A binder to this site had to accommodate charged and nonpolar groups lying side by side. The target was a ribbon-helix-helix domain protein from Bacteroidaceae, the antitoxin component of a toxin-antitoxin system. Its helical surface mixed Y38, C42 and A46 with the charges of R39, R43 and E47, while nearby strands and loops set tyrosines among acidic residues being discussed below. All structures and binding effects here were computed, and none should be taken as an experimental finding.

Target sequence: MAKIIEYKTLKKRIVRAISKGNHSTKYIIEAVECELQYRDFCRAIAELQCEGIVSYSDELEGYYLTK

Starting antibody Fv: VH: QVQLQESGPGLVEPSGTLSLTCAVSGGSISQLLIWTWVRQTPGTGLEWIGEIHPLGRTNYNPSLKSRVTISVDKSKNQFSLKLSSVIAADTAAYYCARRLNLDIGFDYWGQGTLVTVSS VL: DIQMTQSPSSLSASVGDRVSITCRASQNINNYLNWYQQKPGKAPKLLINAASNLASGVPSRVSGSGSGTDFTLTISSLQSEDFATYYCQQANGNVLTFGQGTKVEIK

The predicted pose of the binder on its target:
Amino acid sequence: MAKIIEYKTLKKRIVRAISKGNHSTKYIIEAVECELQYRDFCRAIAELQCEGIVSYSDELEGYYLTK
Amino acid sequence: QVQLQESGPGLVEPSGTLSLTCAVSGGSISQLLIWTWVRQTPGTGLEWIGEIHPLGRTNYNPSLKSRVTISVDKSKNQFSLKLSSVIAADTAAYYCARRLNLDIGFDYWGQGTLVTVSS
Amino acid sequence: DIQMTQSPSSLSASVGDRVSITCRASQNINNYLNWYQQKPGKAPKLLINAASNLASGVPSRVSGSGSGTDFTLTISSLQSEDFATYYCQQANGNVLTFGQGTKVEIK
């Protein structure tokens, strides 16, 4: 299961993980199983923020779906 | 609300070590965010010094890399900068800052602290 | 390293003026370009993420545009609190770099 996730699929999995209540970076990475793709994760979640899909909350200490 | 505050000596002798601490309140240094040092000089403007990433990895400006150490003290909710072998050109205002990840800007900054390297 | 070049280095303007500041990257940075405002004696304040996304609390008269290598910050109707120095900063590379700044002064 140490498989590199294709970038488009990675973005979809991040959104799904957040929708299931995984809010912290640690929990999202664990749920998506992208520990080996941290740079791709950073790019993907930044793009999701730029697209208005995801936001960060200091109170929640993590990401949430904006829409 | 997250707040960052720099502290440390404002005067350092040439060839000495510049040592600063950034205290974080209203948030946790243990979050997987990026904690950064930036400096500003009249001659060079804003210059990124380096940062510490989630899980403890550091990334430093190549122009300073041999002289820079950034570290975290989780028990004090602080991170620090050490810059060794300082010269007059290291005189600057030093800021600590935070960013959410590699591709996002600095959303919180400290107020800055002036460090003077004088002979 | 990715070099960031701002134009102009300074400008003079009056309240109510429309001003634009440009930033050029030495290579493609997609839309990973941030803008900051800095007033004397203060830390920079994040205005814009990702070329065009306003940070929290930034008035709507501030806007950003561009992608690739050419970016613009625009203030549509300058207010007295907008007299400051503005910096762009790329977030696409492993080494973060800032533009040299553009000082917006009262005419």

Binder residues are marked VH or VL and numbered sequentially along each chain. The model could not confidently place the starting Fv on the target.

## Mutant 1: VH R98→K

VH R98, at the base of CDR-H3, had no assignable contacts. Introducing lysine gave a decline in predicted binding. The pose stayed uncertain, so contacts could not explain why another positive side chain fell short. Arginine was retained.

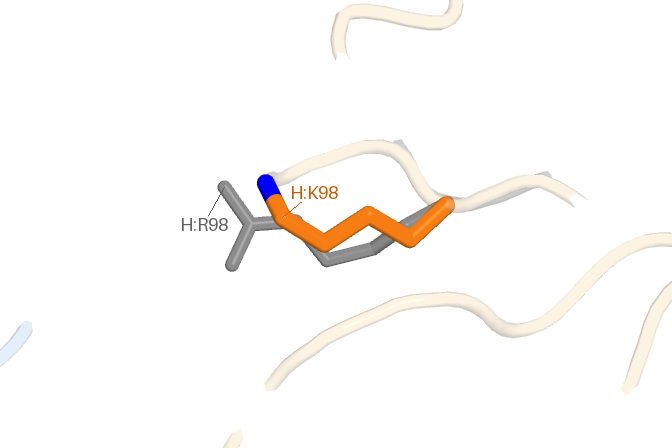
VH R98→K with the old binder laid onto the new pose, the old side chain gray and the new one orange; target residues, blue in close-ups, are too distant to draw here. Only one of the repeated predictions is pictured each time, with dashes for its possible hydrogen bonds; the text goes by what most predictions agree on, which may be fewer bonds.

## Mutant 2: VL N53→T

VL N53 lay in CDR-L2, with no known partner. Carrying threonine there, the binder was expected to attach about as firmly as before. Trading one small polar residue for another left the placement unresolved, and the edit was dropped.

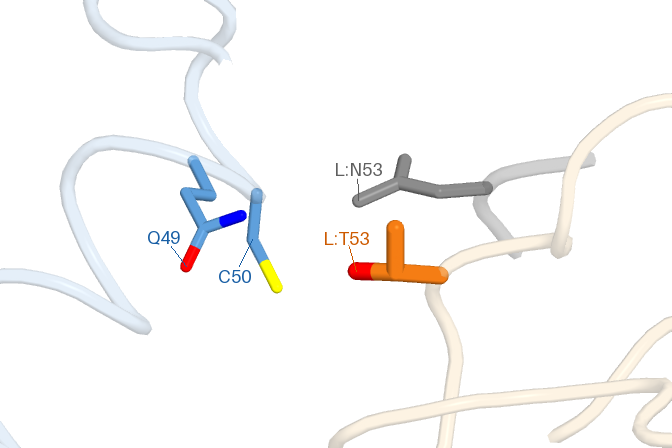
VL N53→T with target Q49 and C50.

## Mutant 3: VH N101→R

What VH N101 touched from the middle of CDR-H3 was unclear. Against the best design so far, the arginine mutant was predicted to bind more weakly. Added length or charge may have been responsible, but there was no reliable pose to check. Asparagine stayed.

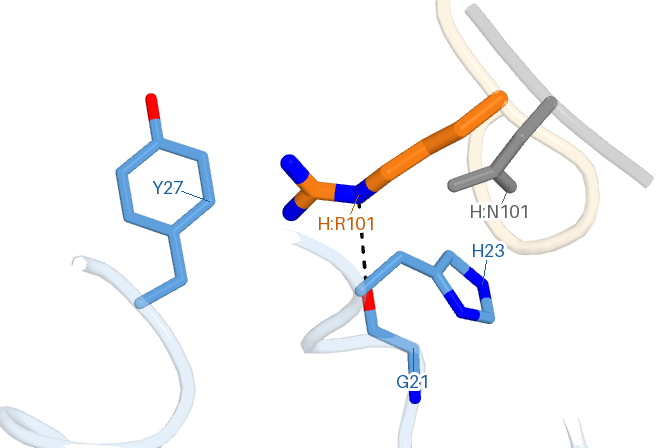
VH N101→R with target G21, H23 and Y27, the old binder laid onto the new pose.

## Mutant 4: VH R57→I

VH R57 in CDR-H2 also lacked defined contacts. The model said isoleucine left binding roughly unchanged. Replacing a charge with a branched hydrocarbon did not settle the pose, and the starting sequence remained the best design so far.

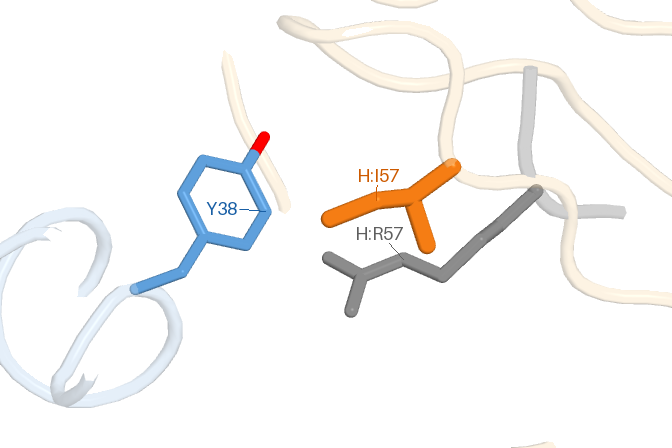
VH R57→I with target Y38.

## Mutant 5: VL Y32→W

VL Y32, in CDR-L1, had no established partner on the target. Introducing tryptophan brought a large improvement in predicted binding. The complex now had a credible pose, with VL W32 resting against target R43, A46 and E47. The broader indole ring probably covered the alanine and the aliphatic stems of its charged neighbours better than tyrosine could. The edit was carried forward.

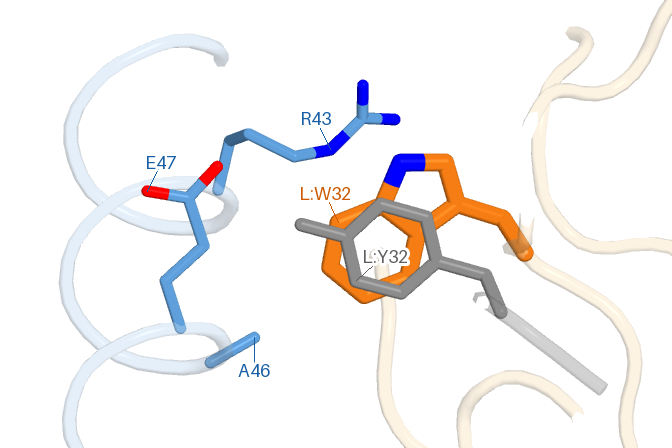
VL Y32→W with target R43, A46 and E47.

## Mutant 6: VH H53→N

VH H53 in CDR-H2 made no consistent contact with the target. With asparagine in its place, the binder was predicted to hold on about equally well. VH N53 and VH L55 both met target Y38, and VL N92 gained a hydrogen bond to target R43. The added contacts brought no clear benefit, and the edit was not kept.

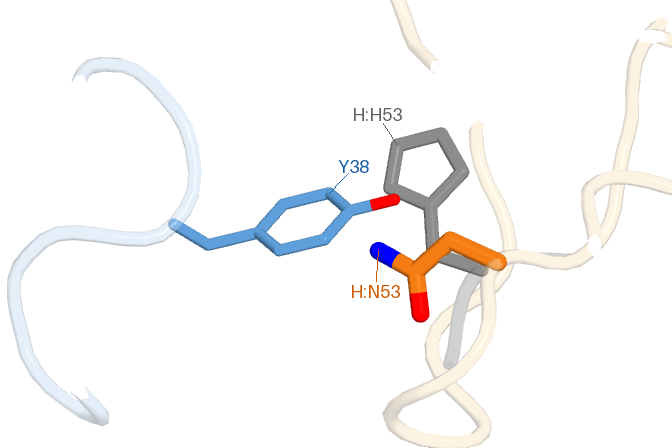
VH H53→N with target Y38.

## Mutant 7: VH I104→V

VH I104 in CDR-H3 sat against target A46. Compared with the best design so far, the valine mutant bound far more weakly in the model. Valine still reached target A46, but VH Y108 lost its hydrogen bond to target D58. Removing one carbon may have loosened the fit and shifted the loop, though the contacts hardly explained so large a drop. Isoleucine stayed.

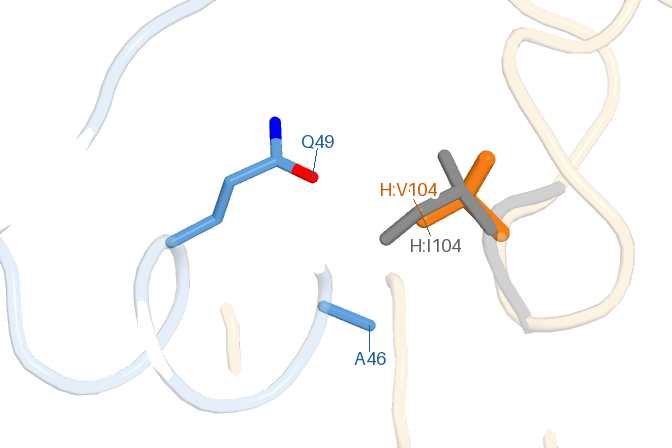
VH I104→V with target A46 and Q49.

## Mutant 8: VL W32→E

VL W32 covered target R43, A46 and E47. The model said glutamate weakened the interface severely, and the pose became uncertain again. Although an acid might have paired with target R43, it removed the broad ring and probably put like charge near target E47. Taken with the original tyrosine, this suggested a need for a large aromatic surface. Tryptophan was retained.

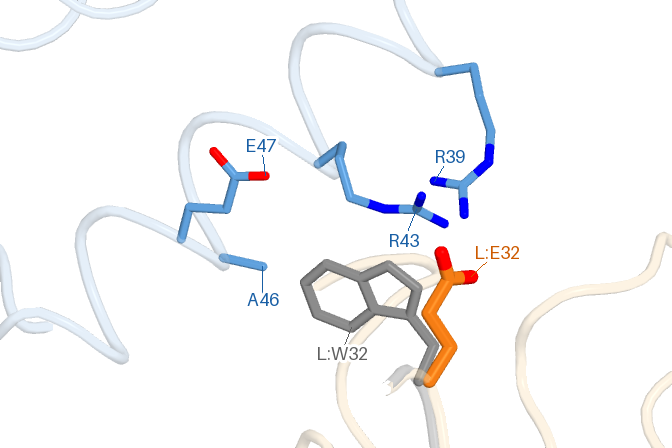
VL W32→E laid onto the earlier design's pose, with target R39, R43, A46 and E47.

## Mutant 9: VH L102→I

VH L102 in CDR-H3 nestled among target Y38, R39 and C42. Introducing its isomer lowered predicted binding. Isoleucine kept only target C42, and the bond from VH Y108 to target D58 disappeared, although VL N92 gained hydrogen bonds to target R39 and R43. Branching nearer the backbone seemingly fitted this stretch of helix less well. The edit was discarded.

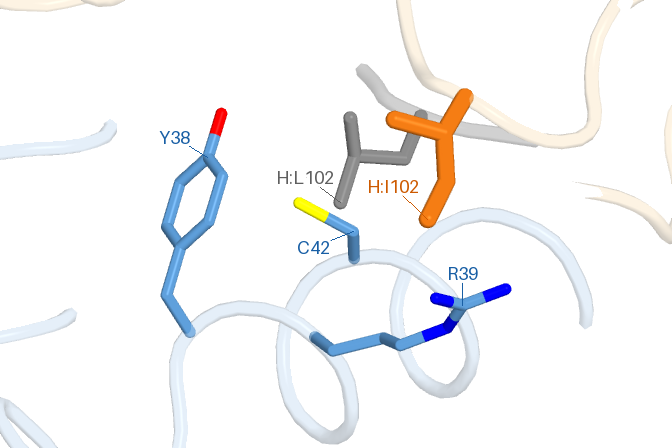
VH L102→I with target Y38, R39 and C42.

## Mutant 10: VH N101→F

In the now defined complex, VH N101 lay against target C42. Carrying phenylalanine, the binder was expected to attach much less firmly. No dependable pose remained. Arginine had also done poorly here, so the position perhaps had little room for a large side chain, or needed the amide itself. Asparagine was kept.

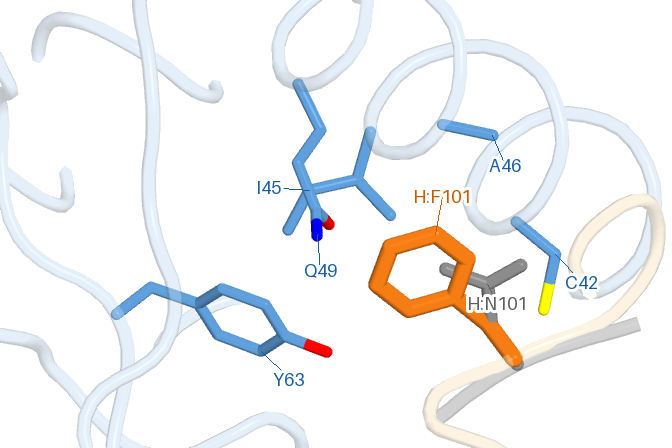
VH N101→F with target C42, I45, A46, Q49 and Y63.

## Mutant 11: VH Q31→G/H53→I/P54→Q and VL N92→D

VH Q31 in CDR-H1 touched and hydrogen-bonded to target E61. In CDR-H2, VH H53 had no stable partner and VH P54 leaned on target Y38. VL N92 in CDR-L3 only grazed target R39 and R43. Set against the best design so far, the combined mutant was predicted to bind about the same.

VH I53 reached target Y38 and VL D92 formed a salt bridge with target R43, while VH G31 and VH Q54 made no lasting contact. Gains and losses may have cancelled. The bond from VH Y108 to target D58 vanished here too, so its loss did not always accompany a decline. None of the edits was kept.

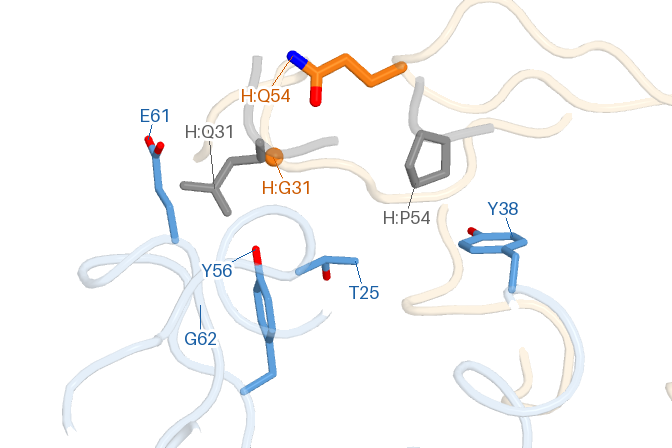
VH Q31→G/P54→Q with target T25, Y38, Y56, E61 and G62.

## Mutant 12: VH D103→F

VH D103 in CDR-H3 formed salt bridges with target R39 and R43, also packing against the latter and hydrogen-bonding to its backbone. The model said phenylalanine strengthened the interface greatly.

The ring lay across target R39, C42 and R43, and VL N92 gained a backbone hydrogen bond to target R39. Arginine offers a hydrocarbon stem and a flat face as well as a charge. Covering those surfaces and the cysteine was probably worth more than ion pairs, which carry a cost in shedding water. The edit joined VL Y32→W in the best design so far.

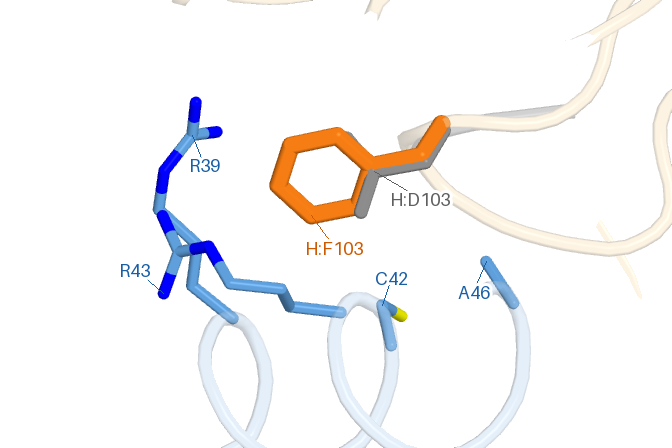
VH D103→F with target R39, C42, R43 and A46.

## Mutant 13: VH S28→K/L100→E/L102→V and VL A50→W

VH S28 in CDR-H1 made a backbone hydrogen bond to target E61. In CDR-H3, VH L100 touched target Y56, and VH L102 touched target Y38, R39 and C42. VL A50 in CDR-L2 brushed target C50. Introducing these edits together produced a steep decline in predicted binding.

VH E100 hydrogen-bonded to target Q49 and Y63, and VL W50 covered target Q49 and C50. However, VH K28 scarcely reached target E61, and VH V102 held only target C42. Packing between VH V2 and target D58, and between VL N53 and target C50, was also lost. Valine echoed the earlier isoleucine at VH 102, but no single edit could be blamed. All were dropped.

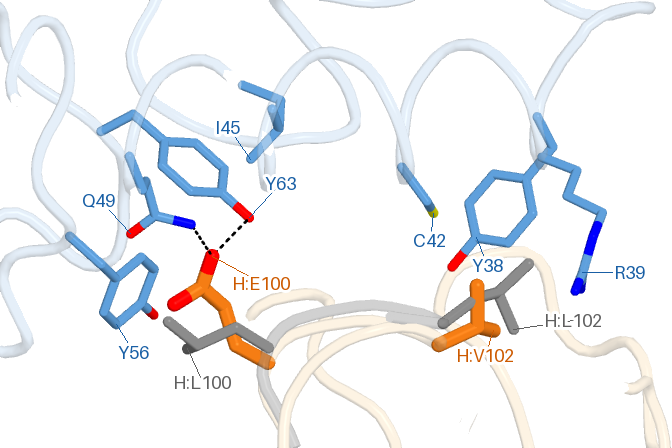
VH L100→E/L102→V with target Y38, R39, C42, I45, Q49, Y56 and Y63.

## Mutant 14: VL A91→S

VL A91 in CDR-L3 made only glancing contact with target R39. Carrying serine, the binder was expected to attach with similar firmness. The hydroxyl found no regular partner on the target, consistent with a peripheral position. Alanine stayed.

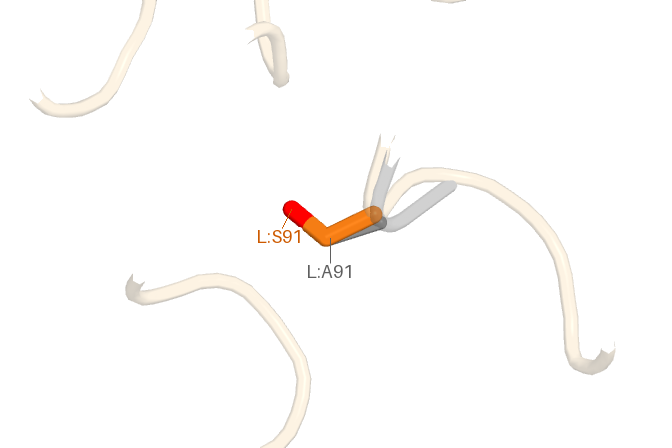
VL A91→S, with no target residue near enough to draw.

## Mutant 15: VL N31→I

VL N31 in CDR-L1 had no persistent target contact. The isoleucine mutant and the best design so far bound about equally in the model. Isoleucine did not engage the target either, so its nonpolar surface presumably had nothing to cover. The edit was left out.

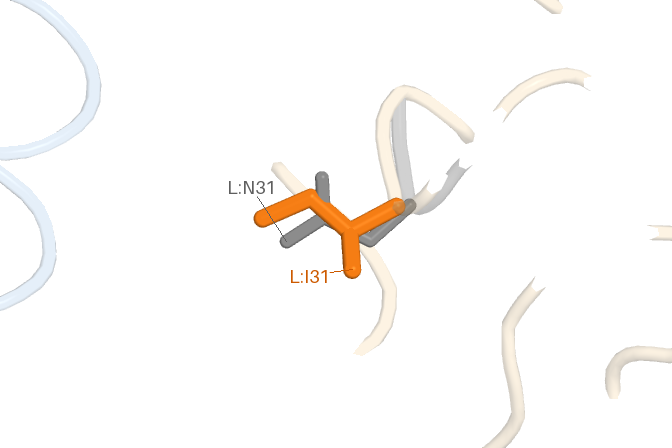
VL N31→I, with no target residue within drawing range.

## Mutant 16: VH L32→S/L33→N/H53→N and VL V95→P

In CDR-H1, VH L32 touched target K26 and made a backbone hydrogen bond to target T25, while VH L33 rested on target Y56. VH H53 by now contacted target Y38, and VL V95 in CDR-L3 had no steady partner. The model said the combination strengthened the interface.

VH S32 kept the backbone bond, added hydrogen bonds to the backbone of target T25 and E61, and met target Y56. VH N33 hydrogen-bonded to that same tyrosine. Nearby, VH Q31 bonded to target S24 and, backbone to backbone, to target K26, while VH P54 reached target T25. VH N53 stayed on target Y38, and VL P95 remained unengaged.

Smaller polar residues plausibly let CDR-H1 settle into a hydrogen-bond network. VH H53→N alone had been neutral in an earlier background, but the other edits were never separated, so the credit belonged to the set. All were carried forward.

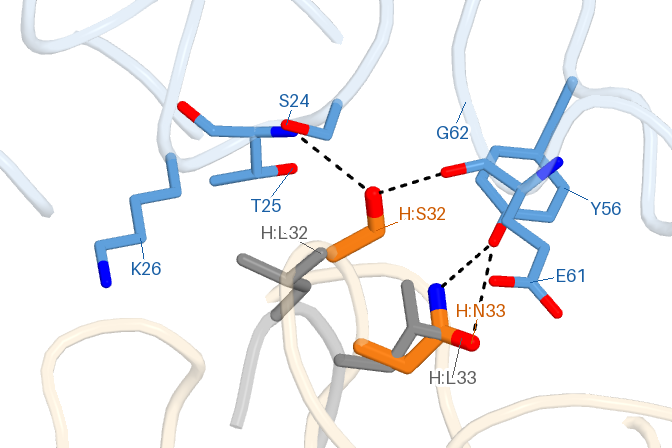
VH L32→S/L33→N with target S24, T25, K26, Y56, E61 and G62.

## Mutant 17: VL G93→S

VL G93 in CDR-L3 had no sustained contact with the target. Introducing serine gave no appreciable shift in predicted binding. Serine found no partner either, and the loop apparently tolerated a small side chain. Glycine was retained.

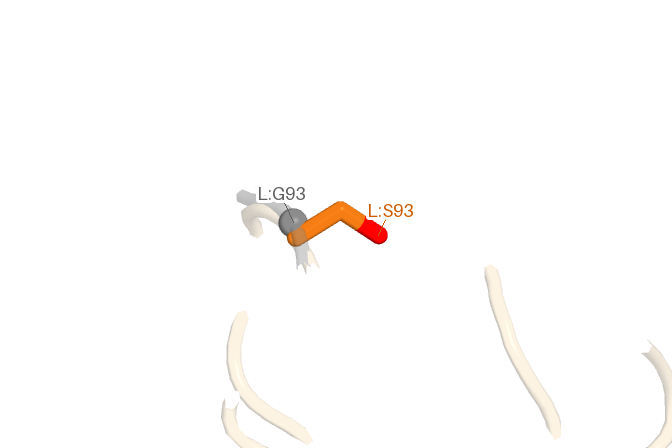
VL G93→S, with no target residue close enough to show.

## The final design

Mutant 16 was the best overall, carrying VH L32→S/L33→N/H53→N/D103→F and VL Y32→W/V95→P. It was predicted to bind far better than the start, with a confidently modelled interface.

Final sequence: VH: QVQLQESGPGLVEPSGTLSLTCAVSGGSISQSNIWTWVRQTPGTGLEWIGEINPLGRTNYNPSLKSRVTISVDKSKNQFSLKLSSVIAADTAAYYCARRLNLFIGFDYWGQGTLVTVSS VL: DIQMTQSPSSLSASVGDRVSITCRASQNINNWLNWYQQKPGKAPKLLINAASNLASGVPSRVSGSGSGTDFTLTISSLQSEDFATYYCQQANGNPLTFGQGTKVEIK

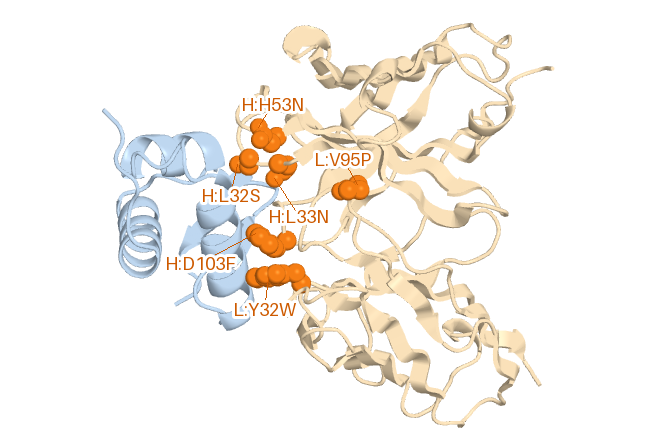
The final complex, with the target pale blue, the binder pale orange and side chains that differ from the start as orange spheres.

## What the target wanted

The predictions most clearly favored aromatic cover for the target helix: tryptophan at VL 32 over target A46 and E47, and phenylalanine at VH 103 across target R39, C42 and R43. Around the latter they favored closely fitting shapes, with leucine at VH 102 against target Y38, R39 and C42, isoleucine at VH 104 on target A46, and a compact asparagine at VH 101 bonding to the backbone of target C42.

Toward target S24, T25, K26, Y56 and E61, the favored design used hydrogen bonds from VH S28, Q31, S32 and N33, though the evidence came from grouped edits. VH L100 also lay on target Y56, and CDR-H2 gathered around target Y38. Target D58 took a hydrogen bond from VH Y108 and a salt bridge from VH R98, where lysine had fared worse before any pose was clear.

The predictions argued against acids at VL 32 or VH 103, despite the nearby target arginines, and against large residues at VH 101, β-branching at VH 102 and a shorter side chain at VH 104. Single edits at the margins, such as VL 31, 91 and 93, offered no computed gain.